Side-chain changes in a nanobody against a bacterial nucleotidyltransferase domain protein

A site that mixes apolar side chains with charged ones, across helices and a loop, requires a binder to exclude water without leaving polar groups unpaired. The target presenting this problem was a bacterial PII-uridylyltransferase/glutamine-synthetase adenylyltransferase domain-containing protein, and the binder was a 119-residue nanobody. All structures and binding effects described here were computed, not measured.

Target sequence: MAQHAALTAERWSTFSFDQQILMIANEMHRAGKLTGADDGERRANAYERVLQLTDLTIRTSPRRAARRELLRWRDLAAALYVQPVGNRAEHEAAWRCLLRFTPEASRQLTA

Starting nanobody: DVQLVESGGGLVQAGGSLRLSCAASGFNISSYSVYWGRQAPGKGREWVSGIYVSLGIIAYASSVKGRFTISRDNAKNTLYLQMNNLKPEDTALYYCARRVGKPILKAYWGQGTQVTVSS

Computed backbone of the complex, before any changes:
């Protein structure tokens, strides 16, 4: 929340869609590493950042098809956020799904 | 004072159904994210299902999807968990919770209601 208080829709819109997806994917990666018993608050904070950035992309997206698919993806991320214990399999599936949104992001699936 | 009181547990044969209730007082259940959890003997707490008002979602643990349904009656200030096709591994103390703050596990908790599923 406060960590992105200075990030505006105007500033976010200066990033390309590829860049936005990659920035969200980086936050997803951070969330996925937080699997320890003491990581619950940090994991929740990381997923909050994921949801905040996803919402910015949805609000600034000019294409209805991309917005609809991002809203569906947002529901997957929100379901991970509300779980008190990390779910590695569901997280990995959601992360890979996100990376398929752009050609640049999908290159990480083959590396 | 915030209170959550669970009821509706009992002994049931595998394949059976139960409906759990969680009567809330001290807050309006429609205004807060609320969820069901359970704790089996000798195990840690397991999240089951929740209604998350700020996110606009209802979510279920994969182990209960398609079998359990969470709902609420705002007029009665009550949260429900309809449990169908119960299995012995569903045996646990079931409790409802109201989320507090960012940590998912920080919540007001009820005392719980026991569900025992025999084979």

Numbering is sequential along each chain and follows no antibody scheme. All changes were made in the nanobody, whose binding loops are CDR1, CDR2 and CDR3. Each design was built from and compared with the working design, the best so far, which was initially the starting sequence.

I104M, in CDR3, was flagged for a predicted loss of affinity. Flexible methionine replaced a branched side chain, but neither complex was modelled reliably enough to explain the result.

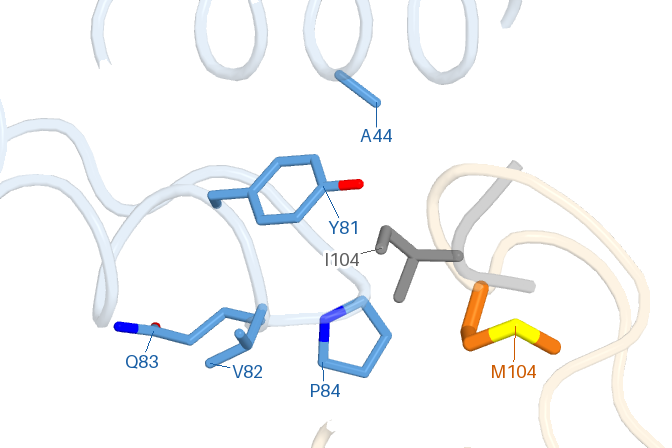
I104M near target A44, Y81 and V82, with the old side chain gray, the new one orange and target residues blue. The close-ups each come from a single predicted structure, whose polar contacts are dashed; the text counts only contacts that most of the models share.

The Y52L variant, altered in CDR2, was predicted to bind worse. Leucine removed an aromatic ring and a hydroxyl, though the binder's uncertain placement left their roles unknown.

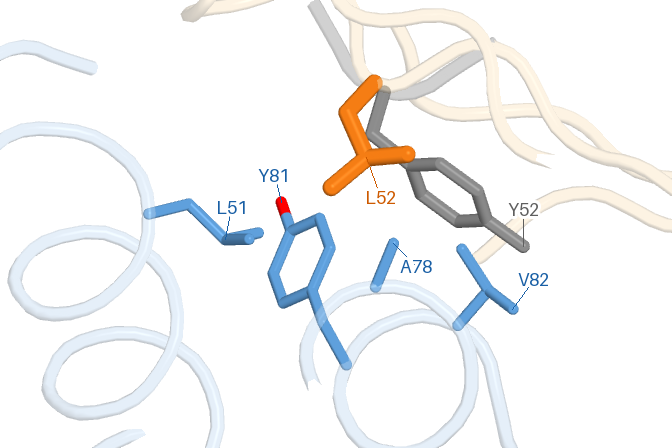
Y52L with target L51, A78, Y81 and V82.

Computationally, the binder carrying Y52S bound comparably to the working design. Serine lay against target Y81, whereas the tyrosine had no dependable placement, but this contact brought no advantage and the change was not kept.

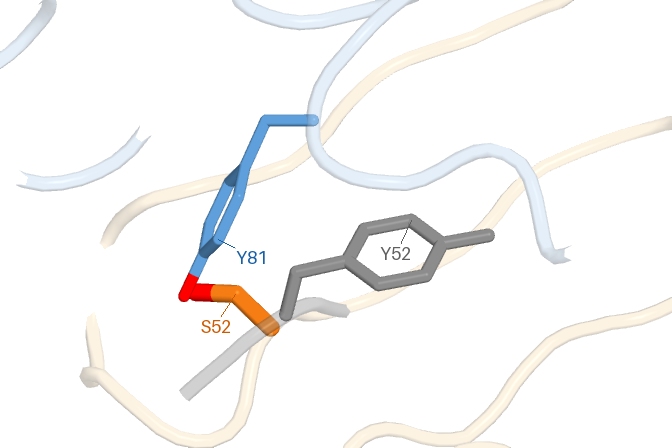
Y52S beside target Y81.

The predicted binding outcome for A59Y+I104M was a loss. The pair added a bulky ring to CDR2 and methionine to CDR3, with no trustworthy contacts to interpret. Because I104M had already fared worse alone, the tyrosine could not be singled out.

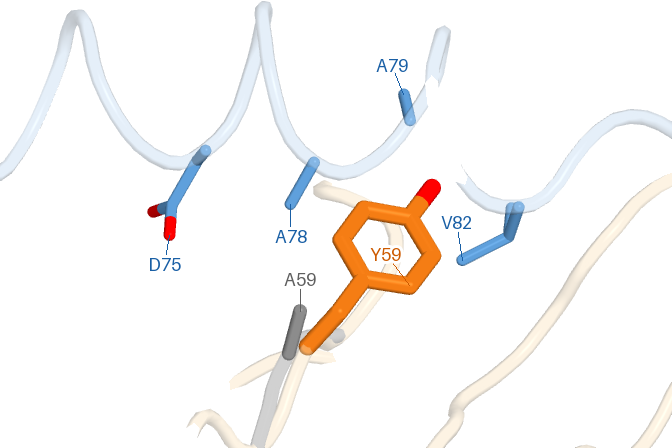
A59Y with target D75, A78, A79 and V82.

I57F+R99M was flagged for a possible drop in computed affinity. It enlarged a hydrophobic CDR2 residue and removed a positive charge from CDR3. The binding geometry remained unsettled, and the two effects could not be separated.

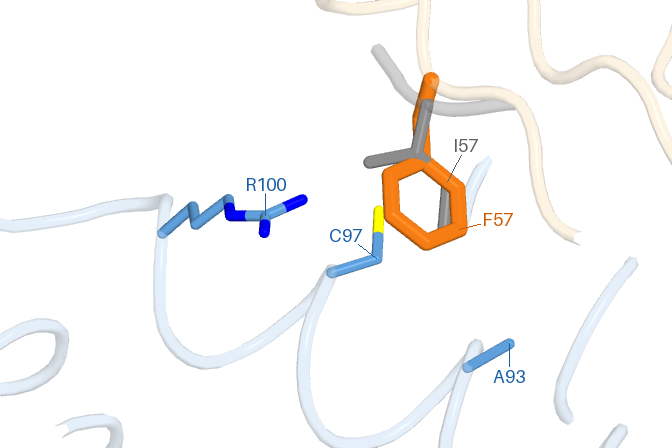
I57F with target A93, C97 and R100.

The K102Y variant probably bound worse, according to the calculation. An aromatic ring replaced a flexible, charged side chain in CDR3, but no reliable structure showed why this was unfavorable.

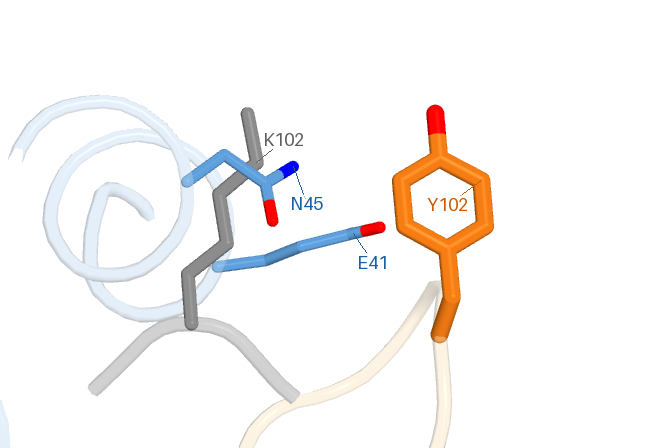
K102Y near target E41 and N45.

Computationally, Y52F+I57F bound about as well as the working design. Losing the hydroxyl at position 52 and adding a ring at 57 appeared tolerable together, although their contacts were unresolved. The starting sequence remained the working design.

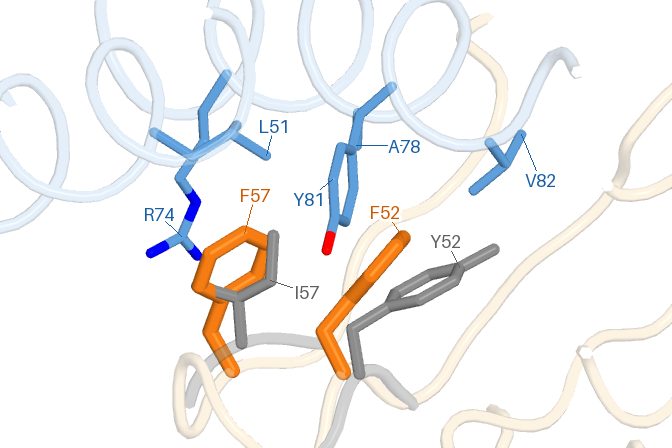
Y52F+I57F with target L51, R74, A78, Y81 and V82.

For Y52V, the predicted outcome was a loss, again without interpretable contacts. Both aliphatic replacements at this position had fared worse while the smaller serine had not, so size alone did not account for the pattern.

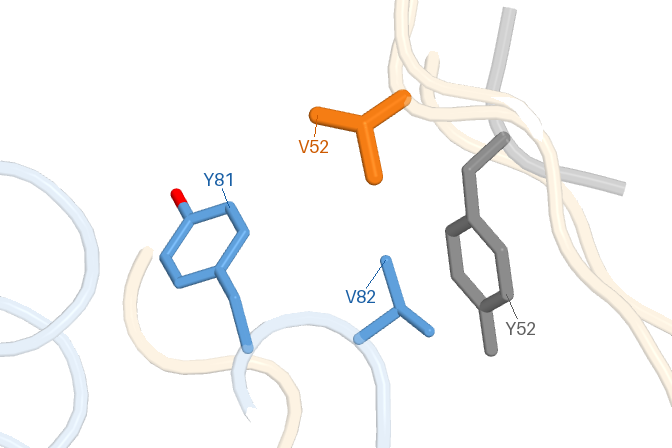
Y52V beside target Y81 and V82.

S33V, in CDR1, was flagged for a predicted affinity gain. The serine-bearing binder could not be placed with confidence, whereas the variant took up a defined position with its valine against target V82. Replacing a hydroxyl with branched hydrocarbon plausibly gave that apolar residue a better partner. S33V was carried into the working design.

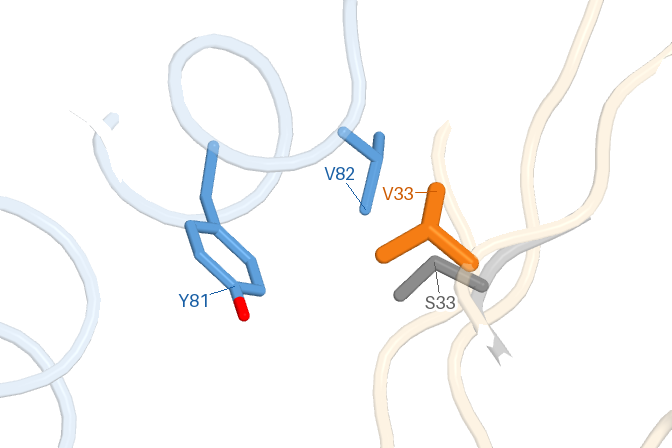
S33V with target Y81 and V82.

The Y52W variant was predicted to bind far worse than this new working design. Binder Y52 had rested against target Y81, and with tryptophan the complex was no longer well defined. The fused rings may have been too large for the space beside the target tyrosine.

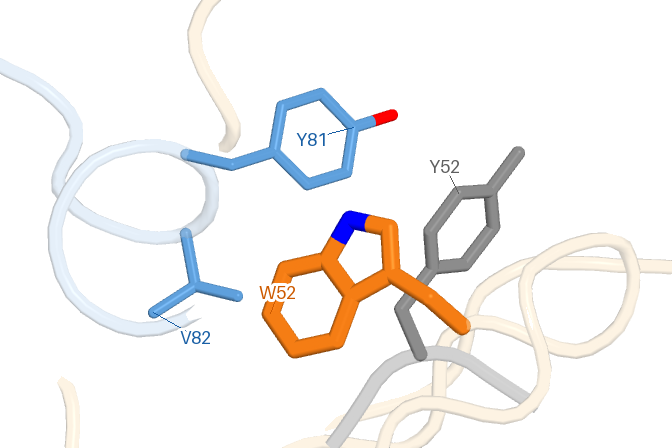
Y52W beside target Y81 and V82.

Computationally, the binder carrying L55S, in CDR2, bound much less favorably. Leucine had contacted target E48 and Y81, while its backbone formed a hydrogen bond to target R74. With serine, the placement became uncertain. Serine retains the same backbone groups, so the loss of leucine's hydrophobic bulk was the likelier cause.

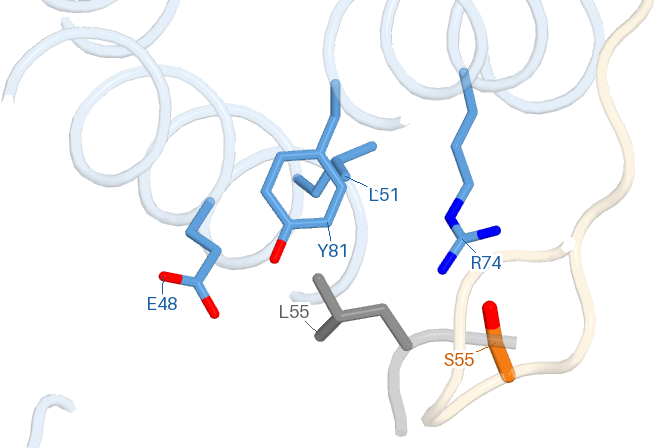
L55S with target E48, L51, R74 and Y81.

The predicted binding outcome for G50L, in CDR2, was a wash. Leucine, like glycine, only grazed target V82, but the binder shifted. Its Y52 and I57 reached target E48, and its L55 backbone gained a hydrogen bond to target Q52. Meanwhile, binder V33, Y35 and W47 lost their respective contacts with target V82, P84 and Q83. These effects apparently cancelled, and glycine was retained.

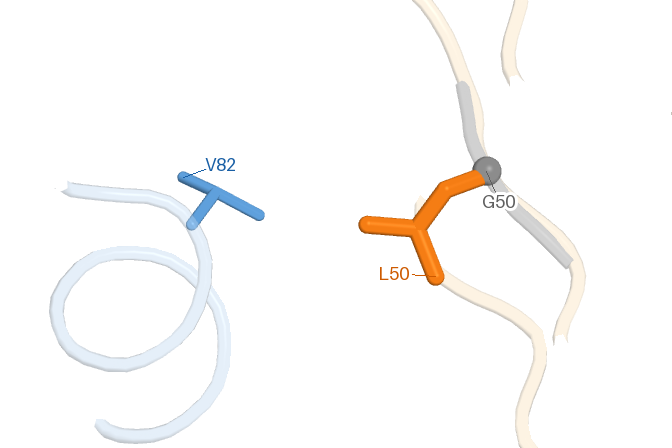
G50L near target V82.

I57L was flagged as leaving predicted affinity about the same. Both isomers touched target Y81 and V82, but leucine exchanged target A78 for L51, while binder A59 picked up the A78 contact. Similar apolar coverage probably explained the tie, and isoleucine stayed.

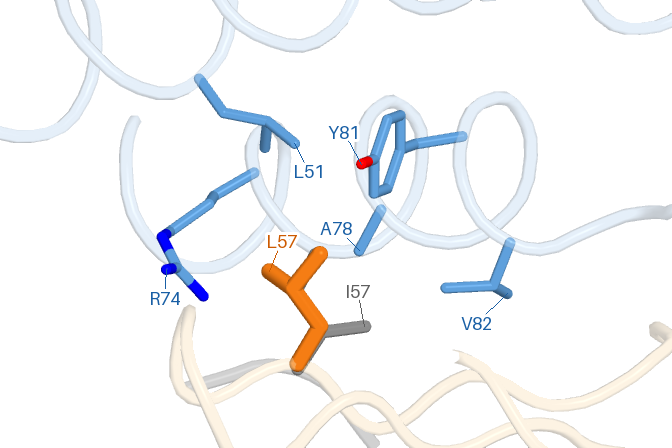
I57L with target L51, R74, A78, Y81 and V82.

The Y52W+A59L variant was expected to bind far worse. Binder Y52 had met target Y81 and binder A59 had met target A79, but enlarging both left no dependable arrangement. Y52W alone had caused a large loss, so the effect of leucine remained unknown.

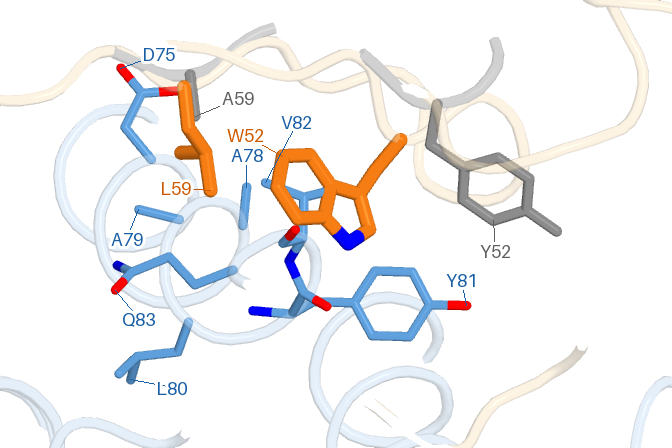
Y52W+A59L with target A78, A79, Y81 and V82.

Computationally, Y52W+R99I also bound much less favorably than the working design. Besides replacing the tyrosine next to target Y81, it removed the arginine that hydrogen-bonded to that residue's backbone, and the model became unreliable. An isoleucine side chain cannot make such a bond, but the tryptophan could have accounted for the loss by itself.

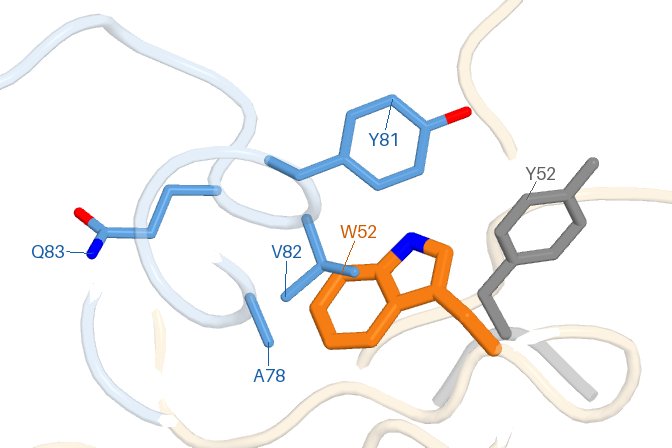
Y52W, from Y52W+R99I, with target A78, Y81, V82 and Q83.

The modelled binding outcome for G50A+I57L was a loss. Alanine made fuller contact with target V82 than glycine had, and leucine added target L51 to the existing contacts with A78, Y81 and V82. These contacts did not explain the decline, and simple crowding at position 50 was doubtful because the larger leucine had been tolerated there.

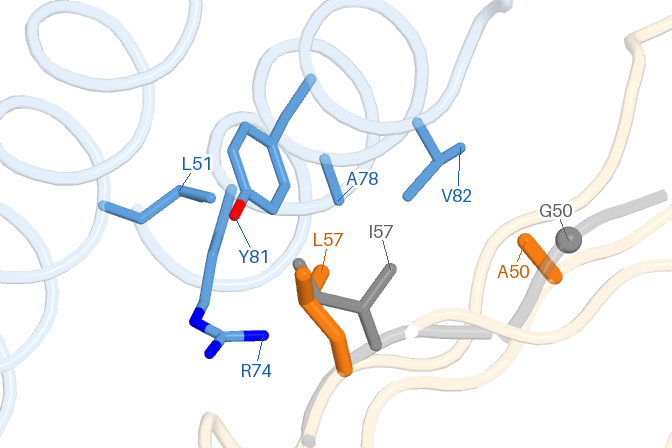
G50A+I57L with target L51, R74, A78, Y81 and V82.

V33N was flagged for a predicted affinity loss. Valine had sat against target V82, whereas asparagine left the binder without a clear position. Both polar residues examined here, serine and asparagine, ranked below valine, which supported a preference for an apolar contact. The working design still carried only S33V.

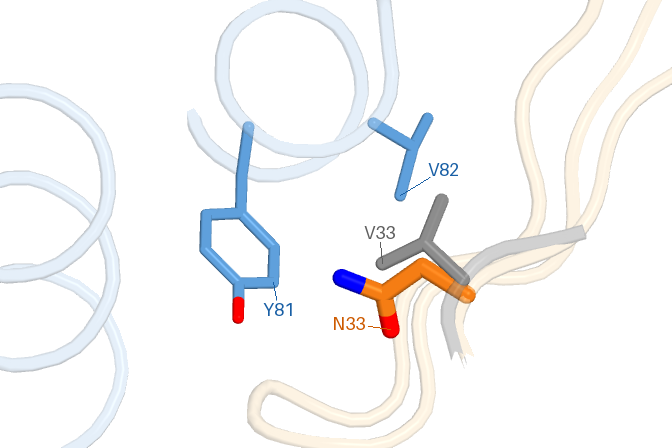
V33N with target Y81 and V82.

The K102G+L105N variant, altered in CDR3, was predicted to bind better. Lysine had lain against target E41, while glycine only brushed target G40, E41 and A44. Leucine had lacked a steady partner, while asparagine hydrogen-bonded to the backbone of target A37. Between them, binder I104 gained contacts with target G40 and Y47 and a backbone-to-backbone hydrogen bond with G40. Glycine's flexibility and asparagine's polar amide may have helped the loop settle, but neither change was tested alone. Both entered the working design.

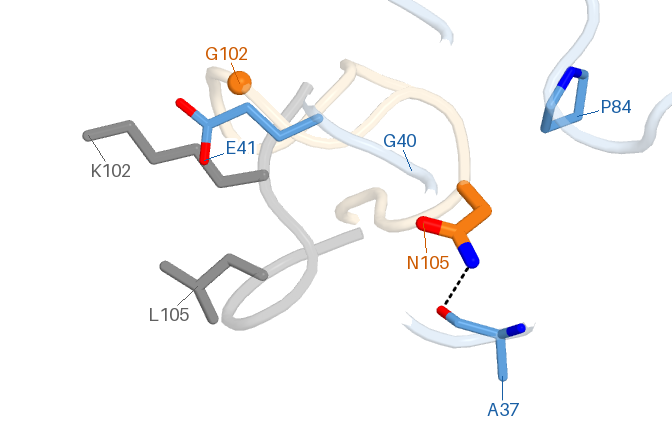
K102G+L105N with target A37, G40, E41 and P84.

Computationally, the binder carrying P103D bound more favorably than that working design. Aspartate contacted target G40 as proline had, and the differences lay elsewhere. Binder I104 reached target V85, binder N105 hydrogen-bonded to the V85 backbone, and framework W47 hydrogen-bonded to the backbone of target V82. Binder R99 lost a hydrogen bond to target Y81, though its bond to that residue's backbone was present. Removing proline's ring constraint may have let CDR3 fit better, and no contact pointed to a role for the new charge. The change was kept.

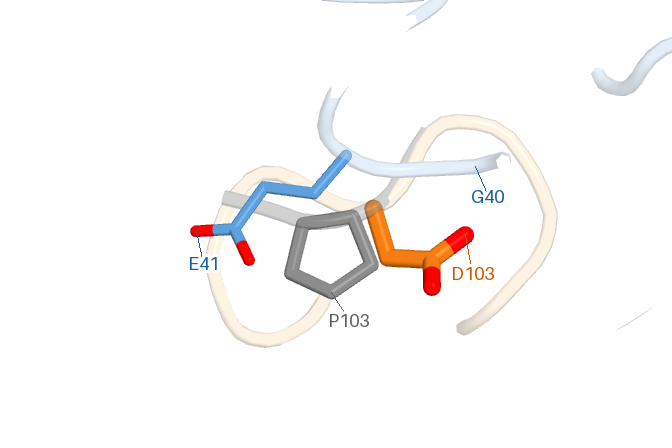
P103D near target G40 and E41.

The best design overall carried S33V+K102G+P103D+L105N. It ranked far above the start in predicted binding, and its interface was modelled with confidence.

Final sequence: DVQLVESGGGLVQAGGSLRLSCAASGFNISSYVVYWGRQAPGKGREWVSGIYVSLGIIAYASSVKGRFTISRDNAKNTLYLQMNNLKPEDTALYYCARRVGGDINKAYWGQGTQVTVSS

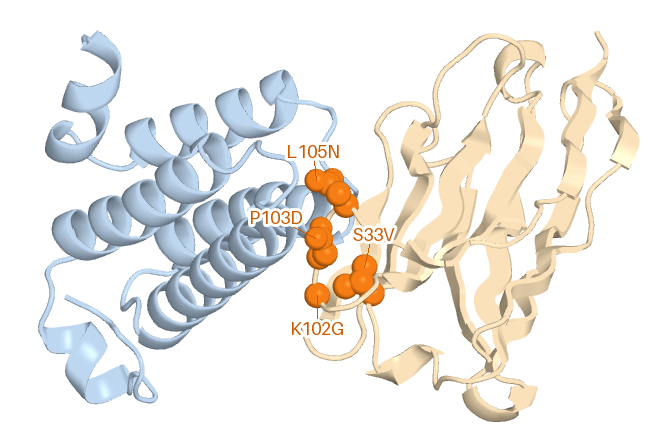
The whole final complex, with the target pale blue, the binder pale orange and the side chains that differ from the start as orange spheres.

Taken together, the predictions favored apolar coverage of the target stretch from A78 to V85, centered on Y81 and V82. Binder V33 and I57 covered target V82, binder Y52 and L55 met target Y81, and binder I57 and A59 reached target A78 and A79, respectively. The aromatic Y35 and W47 of the binder lay against target P84, although neither was varied. The preferred side chains were a small branched hydrophobe at position 33 and leucine at 55, while 57 accepted isoleucine or, as a single change, leucine. No replacement improved on tyrosine at 52.

In CDR3, the predictions favored glycine at 102 together with asparagine at 105, and aspartate over proline at 103. In that loop, hydrophobic I104 lay among target G40, R43, A44, Y47, Y81 and V85, and binder R99, I104 and N105 hydrogen-bonded to the target backbone. The predictions argued against polar residues at 33, serine at 55 and tryptophan at 52. Leucine or valine at 52, tyrosine at 102 and methionine at 104 were also disfavored, though these were examined only in the poorly defined starting complex.